The target is a DUF7683 domain-containing protein from Flavobacterium.

Target sequence: MPYKRNNIVKIVTYIQESEYSNDLINREINCSHIPITILRTIFNNVGDDYEMFLPYEINLEKSITLNSFMNPPIMFDFSKYEYALQRYGDYEAI

Starting antibody Fv (heavy chain H: and light chain L:, each numbered sequentially): VH: EVQLQQSGVELVRAGSSVKMSCKASGYTFADYVMNWVKQRPGQGLEWIGYNDISNGYIAYNEKFKGKTTLTVDKSSSTAYMQLRSLTSEDSAVYFCARMYDPVEEELKEYWGQGTTLTVSS VL: DIQMTQIPSSLSASLGDRVSISCRASQDVVKVLNWYQQKPDGTIKLLIYFTSNLASGVPSRFSGSGSGTDYSLTISNLEQEDIATYFCQQLGYMSFTFGGGTKLEIK

All structures and binding outcomes described here are computational predictions, and none comes from an assay.

The first round puts arginine in place of H:Tyr57, a CDR-H2 residue that lies against target Ser32 and His33. Predicted binding is greatly reduced, and the starting design remains the current lead. The variant cannot be placed reliably on the target. A flexible, charged side chain may be a poor replacement for a flat ring against this loop.

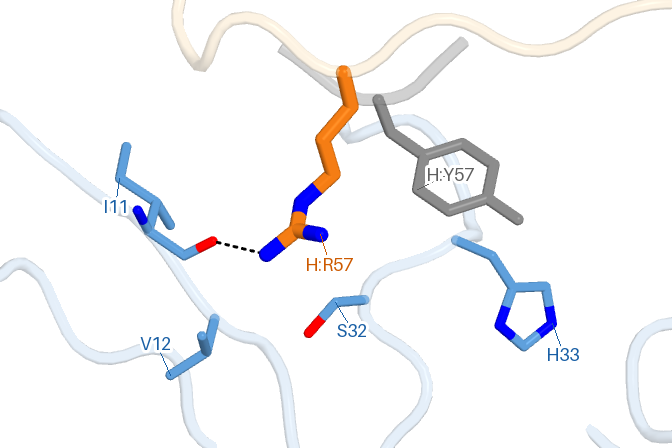
Arginine in place of H:Tyr57 near target Ser32 and His33, with the old side chain gray, the new one orange and the target blue. Each close-up shows one of several predicted models, with close polar atoms joined by dashes; only those that persist from model to model count as bonds in the text.

Round 2 tests glutamate in place of H:Tyr100 in CDR-H3, which hydrogen-bonds to target Thr41. Computed binding goes down sharply, and the substitution is dropped. No trustworthy complex emerges, but trading an aromatic ring for a charge beside the target helix is plausibly costly.

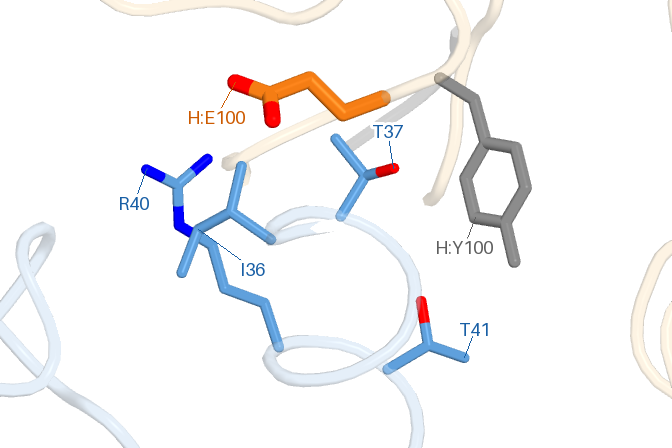
Glutamate in place of H:Tyr100, overlaid on the lead's pose, with target Thr37, Arg40 and Thr41.

Round 3 combines histidine in place of H:Pro102, tyrosine in place of L:Phe50 and tryptophan in place of L:Gly92. The proline rests on target Arg40 and Thr41, the phenylalanine on Thr41 and Ile42, and the glycine backbone hydrogen-bonds to Ser68. The set is predicted to be strongly deleterious and is discarded. The binding geometry becomes uncertain. Each substitution adds bulk, so crowding is possible, though none can be singled out.

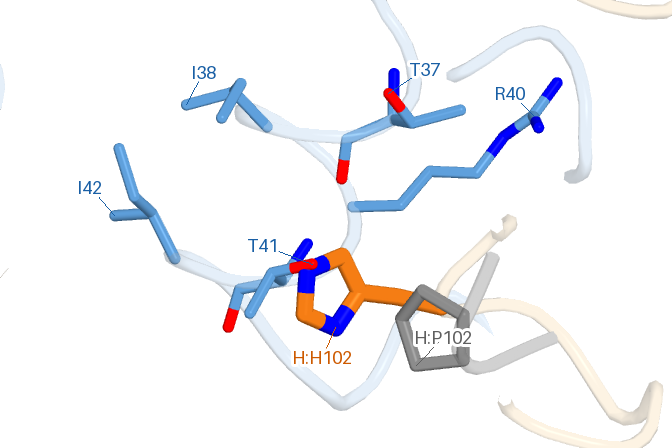
Histidine in place of H:Pro102, overlaid on the lead's pose, with target Arg40, Thr41 and Ile42.

Round 4 introduces isoleucine in place of H:Val33, which contacts target Pro35, and glutamate in place of L:Leu91, which contacts target Ile38. Predicted binding falls steeply, so neither is kept. There is no dependable model of the contacts. A carboxylate against nonpolar Ile38 would be unfavorable, but the larger isoleucine could also contribute.

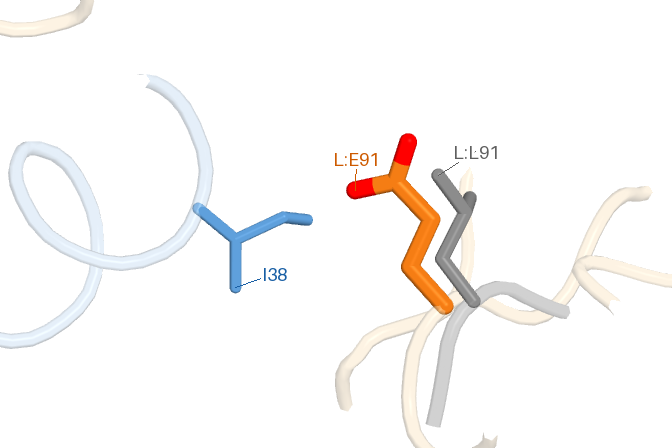
Glutamate in place of L:Leu91, overlaid on the lead's pose, with target Ile38.

Round 5 has phenylalanine in place of H:Asp101, lysine in place of framework L:Tyr49 and alanine in place of L:Tyr93. The aspartate touches target Thr37 and forms a salt bridge with Arg40, while the tyrosines meet Thr41 and Ser68, respectively. Computed binding drops far below that of the current lead, which stands. The variant's placement is unresolved. Phenylalanine cannot make the salt bridge, a likely cost that cannot be separated from the loss of the tyrosines.

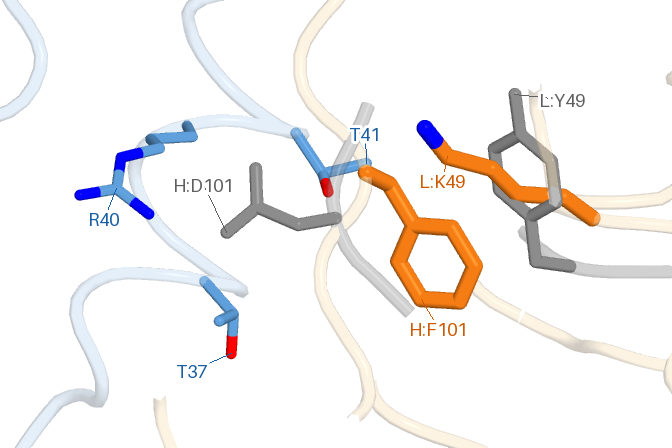
Phenylalanine in place of H:Asp101 and lysine in place of L:Tyr49, with target Thr37, Arg40 and Thr41.

Round 6 uses glycine in place of both H:Ser54 and L:Lys31, and leucine in place of L:Val32. The serine sits against target Ile36, the lysine has no persistent contact, and the valine grazes Thr65. Predicted binding is reduced, and the set is rejected. L:Leu32 reaches target Thr65 and Phe69, but H:Gly54 only brushes Ile11, and L:Gly31 stays clear. Packing by other residues on target Thr37, Thr65 and Ile42 is lost, perhaps because the glycines loosen their loops.

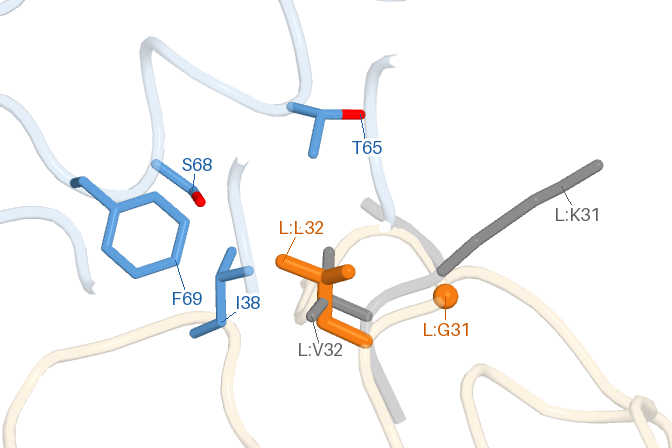
Leucine in place of L:Val32 and glycine in place of L:Lys31, with target Thr65, Ser68 and Phe69.

Round 7 tries histidine in place of H:Tyr32, a CDR-H1 residue in marginal contact with target Arg40. Predicted binding is improved, and this variant becomes the current lead. The histidine lightly touches target Thr37 and Arg40. A smaller ring may fit better here, but such faint contacts do not explain the gain.

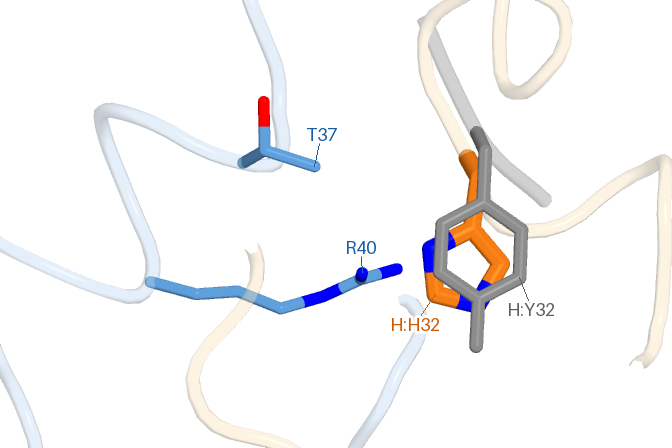
Histidine in place of H:Tyr32, with target Thr37 and Arg40.

Round 8 places proline at the position of H:Ser54, next to target Ile36. The substitution is predicted to be strongly deleterious and is not retained. Proline keeps the Ile36 contact and makes a backbone hydrogen bond to target Arg5. Elsewhere, H:Asn55 bonds to target Arg87 but leaves Ile11, and Pro35 gains L:Phe96 while losing H:Val33. The rigid ring probably reshapes CDR-H2 at a cost the new bonds do not repay.

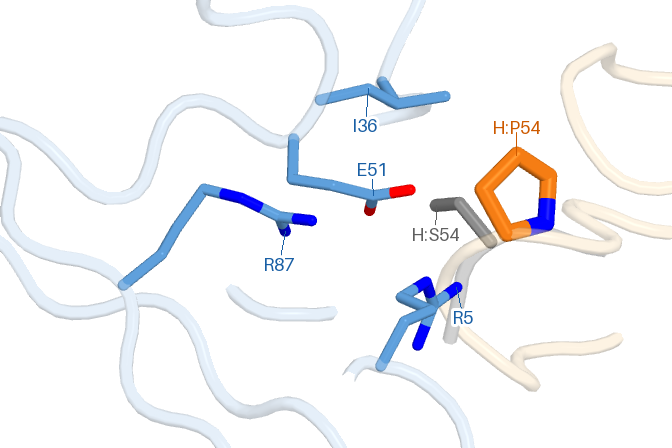
Proline in place of H:Ser54, with target Arg5, Ile36 and Arg87.

Round 9 pairs threonine in place of H:Tyr100, which now packs against target Thr41, with glutamine in place of H:Asp101, the neighbor of Thr37 and salt-bridge partner of Arg40. Computed binding goes down, leaving the current lead unchanged. H:Thr100 only skims target Thr37, and H:Gln101 skims Thr37 and Thr41. Losing the ring, the charge pair or both could account for the decline.

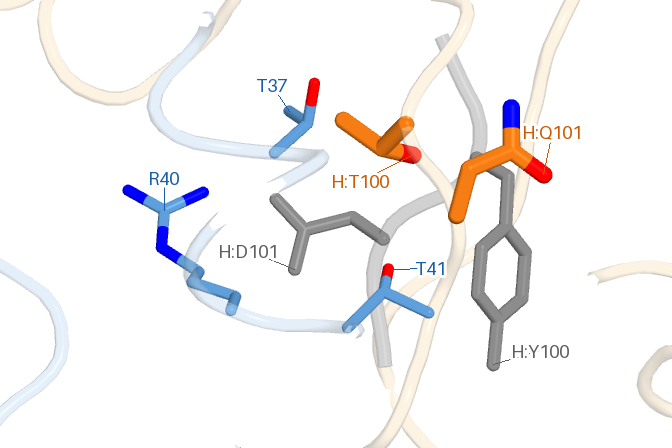
Threonine in place of H:Tyr100 and glutamine in place of H:Asp101, with target Thr37, Arg40 and Thr41.

Round 10 brings phenylalanine in place of H:Tyr100, the Thr41 contact, and threonine in place of both H:Ala30 and H:Lys108, neither of which steadily touches the target. The combination is predicted to be beneficial and is carried forward. The threonines also stay clear, and H:Phe100 just grazes target Thr37 and Thr41. L:Phe96 gains target Pro35 and Ile38, and L:Val30 gains Ser68, while L:Met94 loses Phe69. The benefit may come from this repacking and cannot be assigned to one substitution, though the tyrosine hydroxyl appears dispensable.

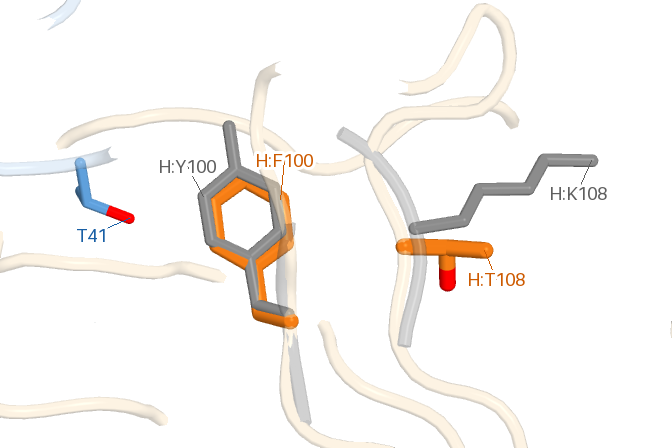
Phenylalanine in place of H:Tyr100 and threonine in place of H:Lys108, with target Thr41.

Round 11 joins leucine in place of L:Val32, which scarcely reaches target Thr65, with arginine in place of L:Tyr93, which lies on Ser68. Computed binding goes up, and both enter the current lead. L:Leu32 packs against target Thr65 and Phe69, and L:Arg93 preserves the Ser68 contact, although L:Phe50 loses Ile42 and L:Leu91 loses Ile38. The longer leucine plausibly fills space along this helix. It is never tested alone, however, and made the same contacts in round 6, where other substitutions may have masked a benefit.

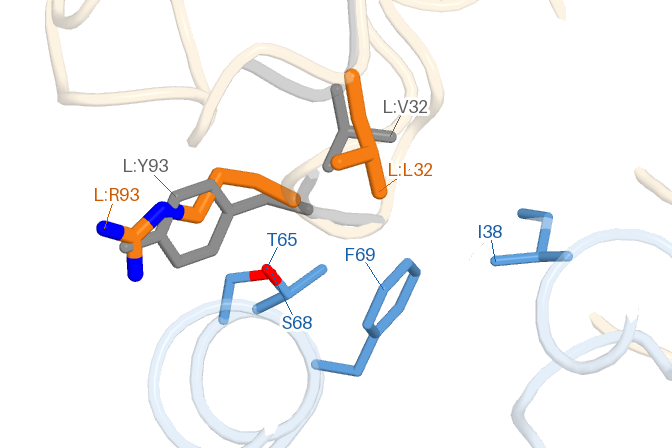
Leucine in place of L:Val32 and arginine in place of L:Tyr93, with target Thr65, Ser68 and Phe69.

Round 12 sets leucine in place of both H:Val33, now touching target Pro35 and Thr37, and L:Phe50, touching Thr41. Predicted binding is greatly reduced, and the pair is set aside. H:Leu33 retains only Pro35, while L:Leu50 still meets Thr41. H:Asp52, H:Met99 and L:Phe96 lose packing on target Ile36, Pro35 and Ile38, respectively. A bulkier residue at H:33 may push this segment away, though the missing light-chain ring could also matter.

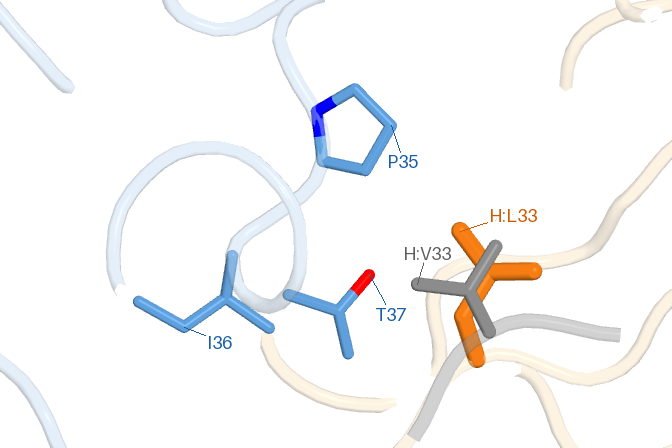
Leucine in place of H:Val33, with target Pro35, Ile36 and Thr37.

Round 13 examines arginine in place of H:Asp31, which hydrogen-bonds through its backbone to target Arg40, contacts target Tyr50 and lies near the similarly charged Glu51. Predicted binding is improved, giving a new current lead. Arginine keeps both the backbone bond and the Tyr50 contact. No salt bridge to Glu51 appears, so relief of charge repulsion is the likeliest explanation.

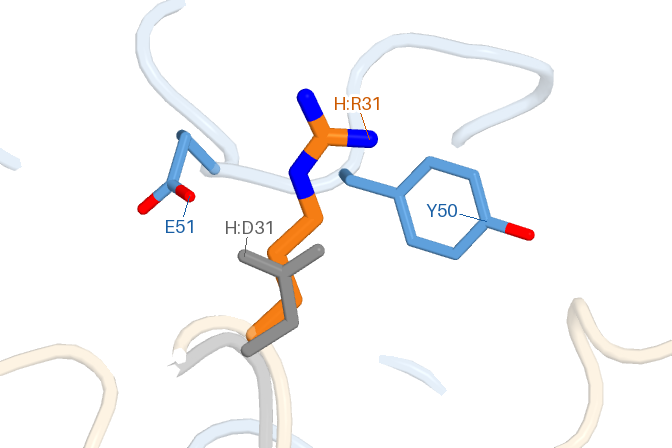
Arginine in place of H:Asp31, with target Tyr50 and Glu51.

Round 14 combines arginine in place of H:Tyr50, which contacts target Pro35 and hydrogen-bonds to the His33 backbone, with aspartate in place of H:Ser54, beside Ile36. The pair is predicted to be deleterious and is dropped. H:Asp54 forms a salt bridge with target Arg87, and H:Arg50 keeps Pro35 but loses the hydrogen bond. H:Asp52 gives up its bond and packing at Ile36 and takes up Pro35, which H:Val33 leaves, while L:Phe50 gains Ile38. The salt bridge apparently cannot offset the lost bonds to the target backbone.

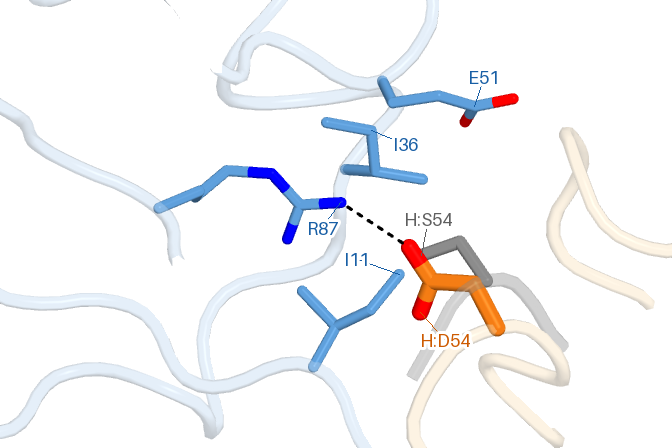
Aspartate in place of H:Ser54, with target Ile36, Glu51 and Arg87.

Round 15 tests methionine in place of H:Val33, which rests on target Pro35 and Thr37. Computed binding goes down, and valine stays. Methionine contacts Pro35 alone. Together with the isoleucine and leucine variants, this suggests a site best fitted by a compact side chain.

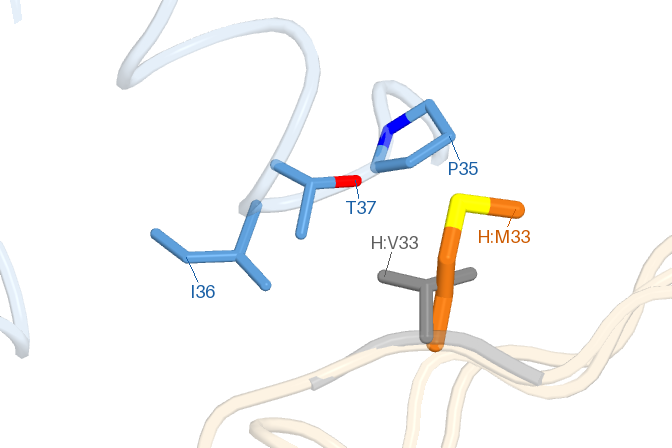
Methionine in place of H:Val33, with target Pro35, Ile36 and Thr37.

Round 16 puts glutamate in place of H:Ser54, against target Ile36. Predicted binding is reduced, and serine is retained. Glutamate leaves Ile36 and lies against target Glu51, where the negative charges probably repel. H:Asn55 also loses its bond to the target Ser32 backbone, and L:Arg93 loses Ser68.

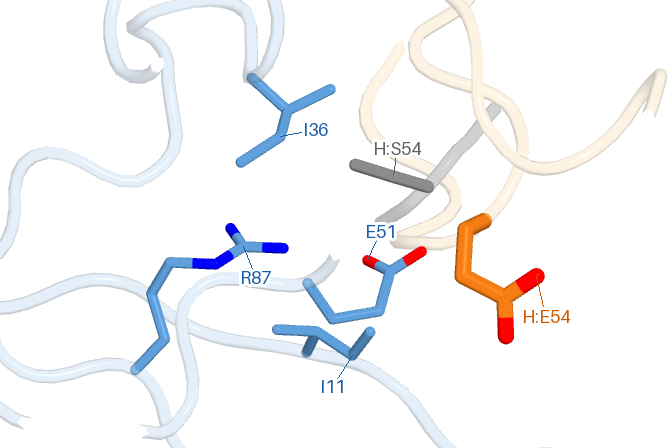
Glutamate in place of H:Ser54, with target Ile36, Glu51 and Arg87.

The best design overall is that of round 13, carrying H:Thr30, H:Arg31, H:His32, H:Phe100, H:Thr108, L:Leu32 and L:Arg93. Its predicted binding is greatly improved over the start, and its interface is modelled with confidence.

Final sequence: VH: EVQLQQSGVELVRAGSSVKMSCKASGYTFTRHVMNWVKQRPGQGLEWIGYNDISNGYIAYNEKFKGKTTLTVDKSSSTAYMQLRSLTSEDSAVYFCARMFDPVEEELTEYWGQGTTLTVSS VL: DIQMTQIPSSLSASLGDRVSISCRASQDVVKLLNWYQQKPDGTIKLLIYFTSNLASGVPSRFSGSGSGTDYSLTISNLEQEDIATYFCQQLGRMSFTFGGGTKLEIK

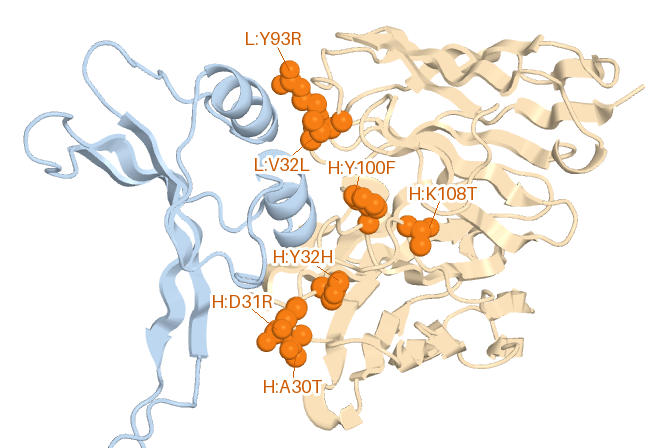
The final complex, with the target pale blue, the binder pale orange and side chains that differ from the start as orange spheres.

The predictions favor a binder that fits closely along target Ser32 to Thr41. At the loop end, this means aromatic H:Tyr50 and H:Tyr57, with H:Tyr50, H:Asp52 and H:Asn55 hydrogen-bonding to the target backbone. Target Pro35, Thr37 and Ile38 suit nonpolar partners, namely compact H:Val33, H:Met99 and L:Phe96, while Ile36 suits small, uncharged H:Ser54. Target Arg40 pairs with acidic H:Asp101, and Thr41 with H:Pro102 and L:Phe50, with an aromatic ring nearby at H:100. On the helix bearing target Thr65, Ser68 and Phe69, the favored design offers nonpolar L:Val30, L:Leu32 and L:Met94, along with L:Arg93 and the backbone of L:Gly92.

The predictions disfavor acidic side chains near target Glu51, where arginine at H:31 does better, as well as larger residues at H:33, proline at H:54, arginine at H:57 and glutamate at H:100. Removing the H:Asp101 charge and placing a charge against target Ile38 also appear unfavorable, although both are seen only alongside other substitutions.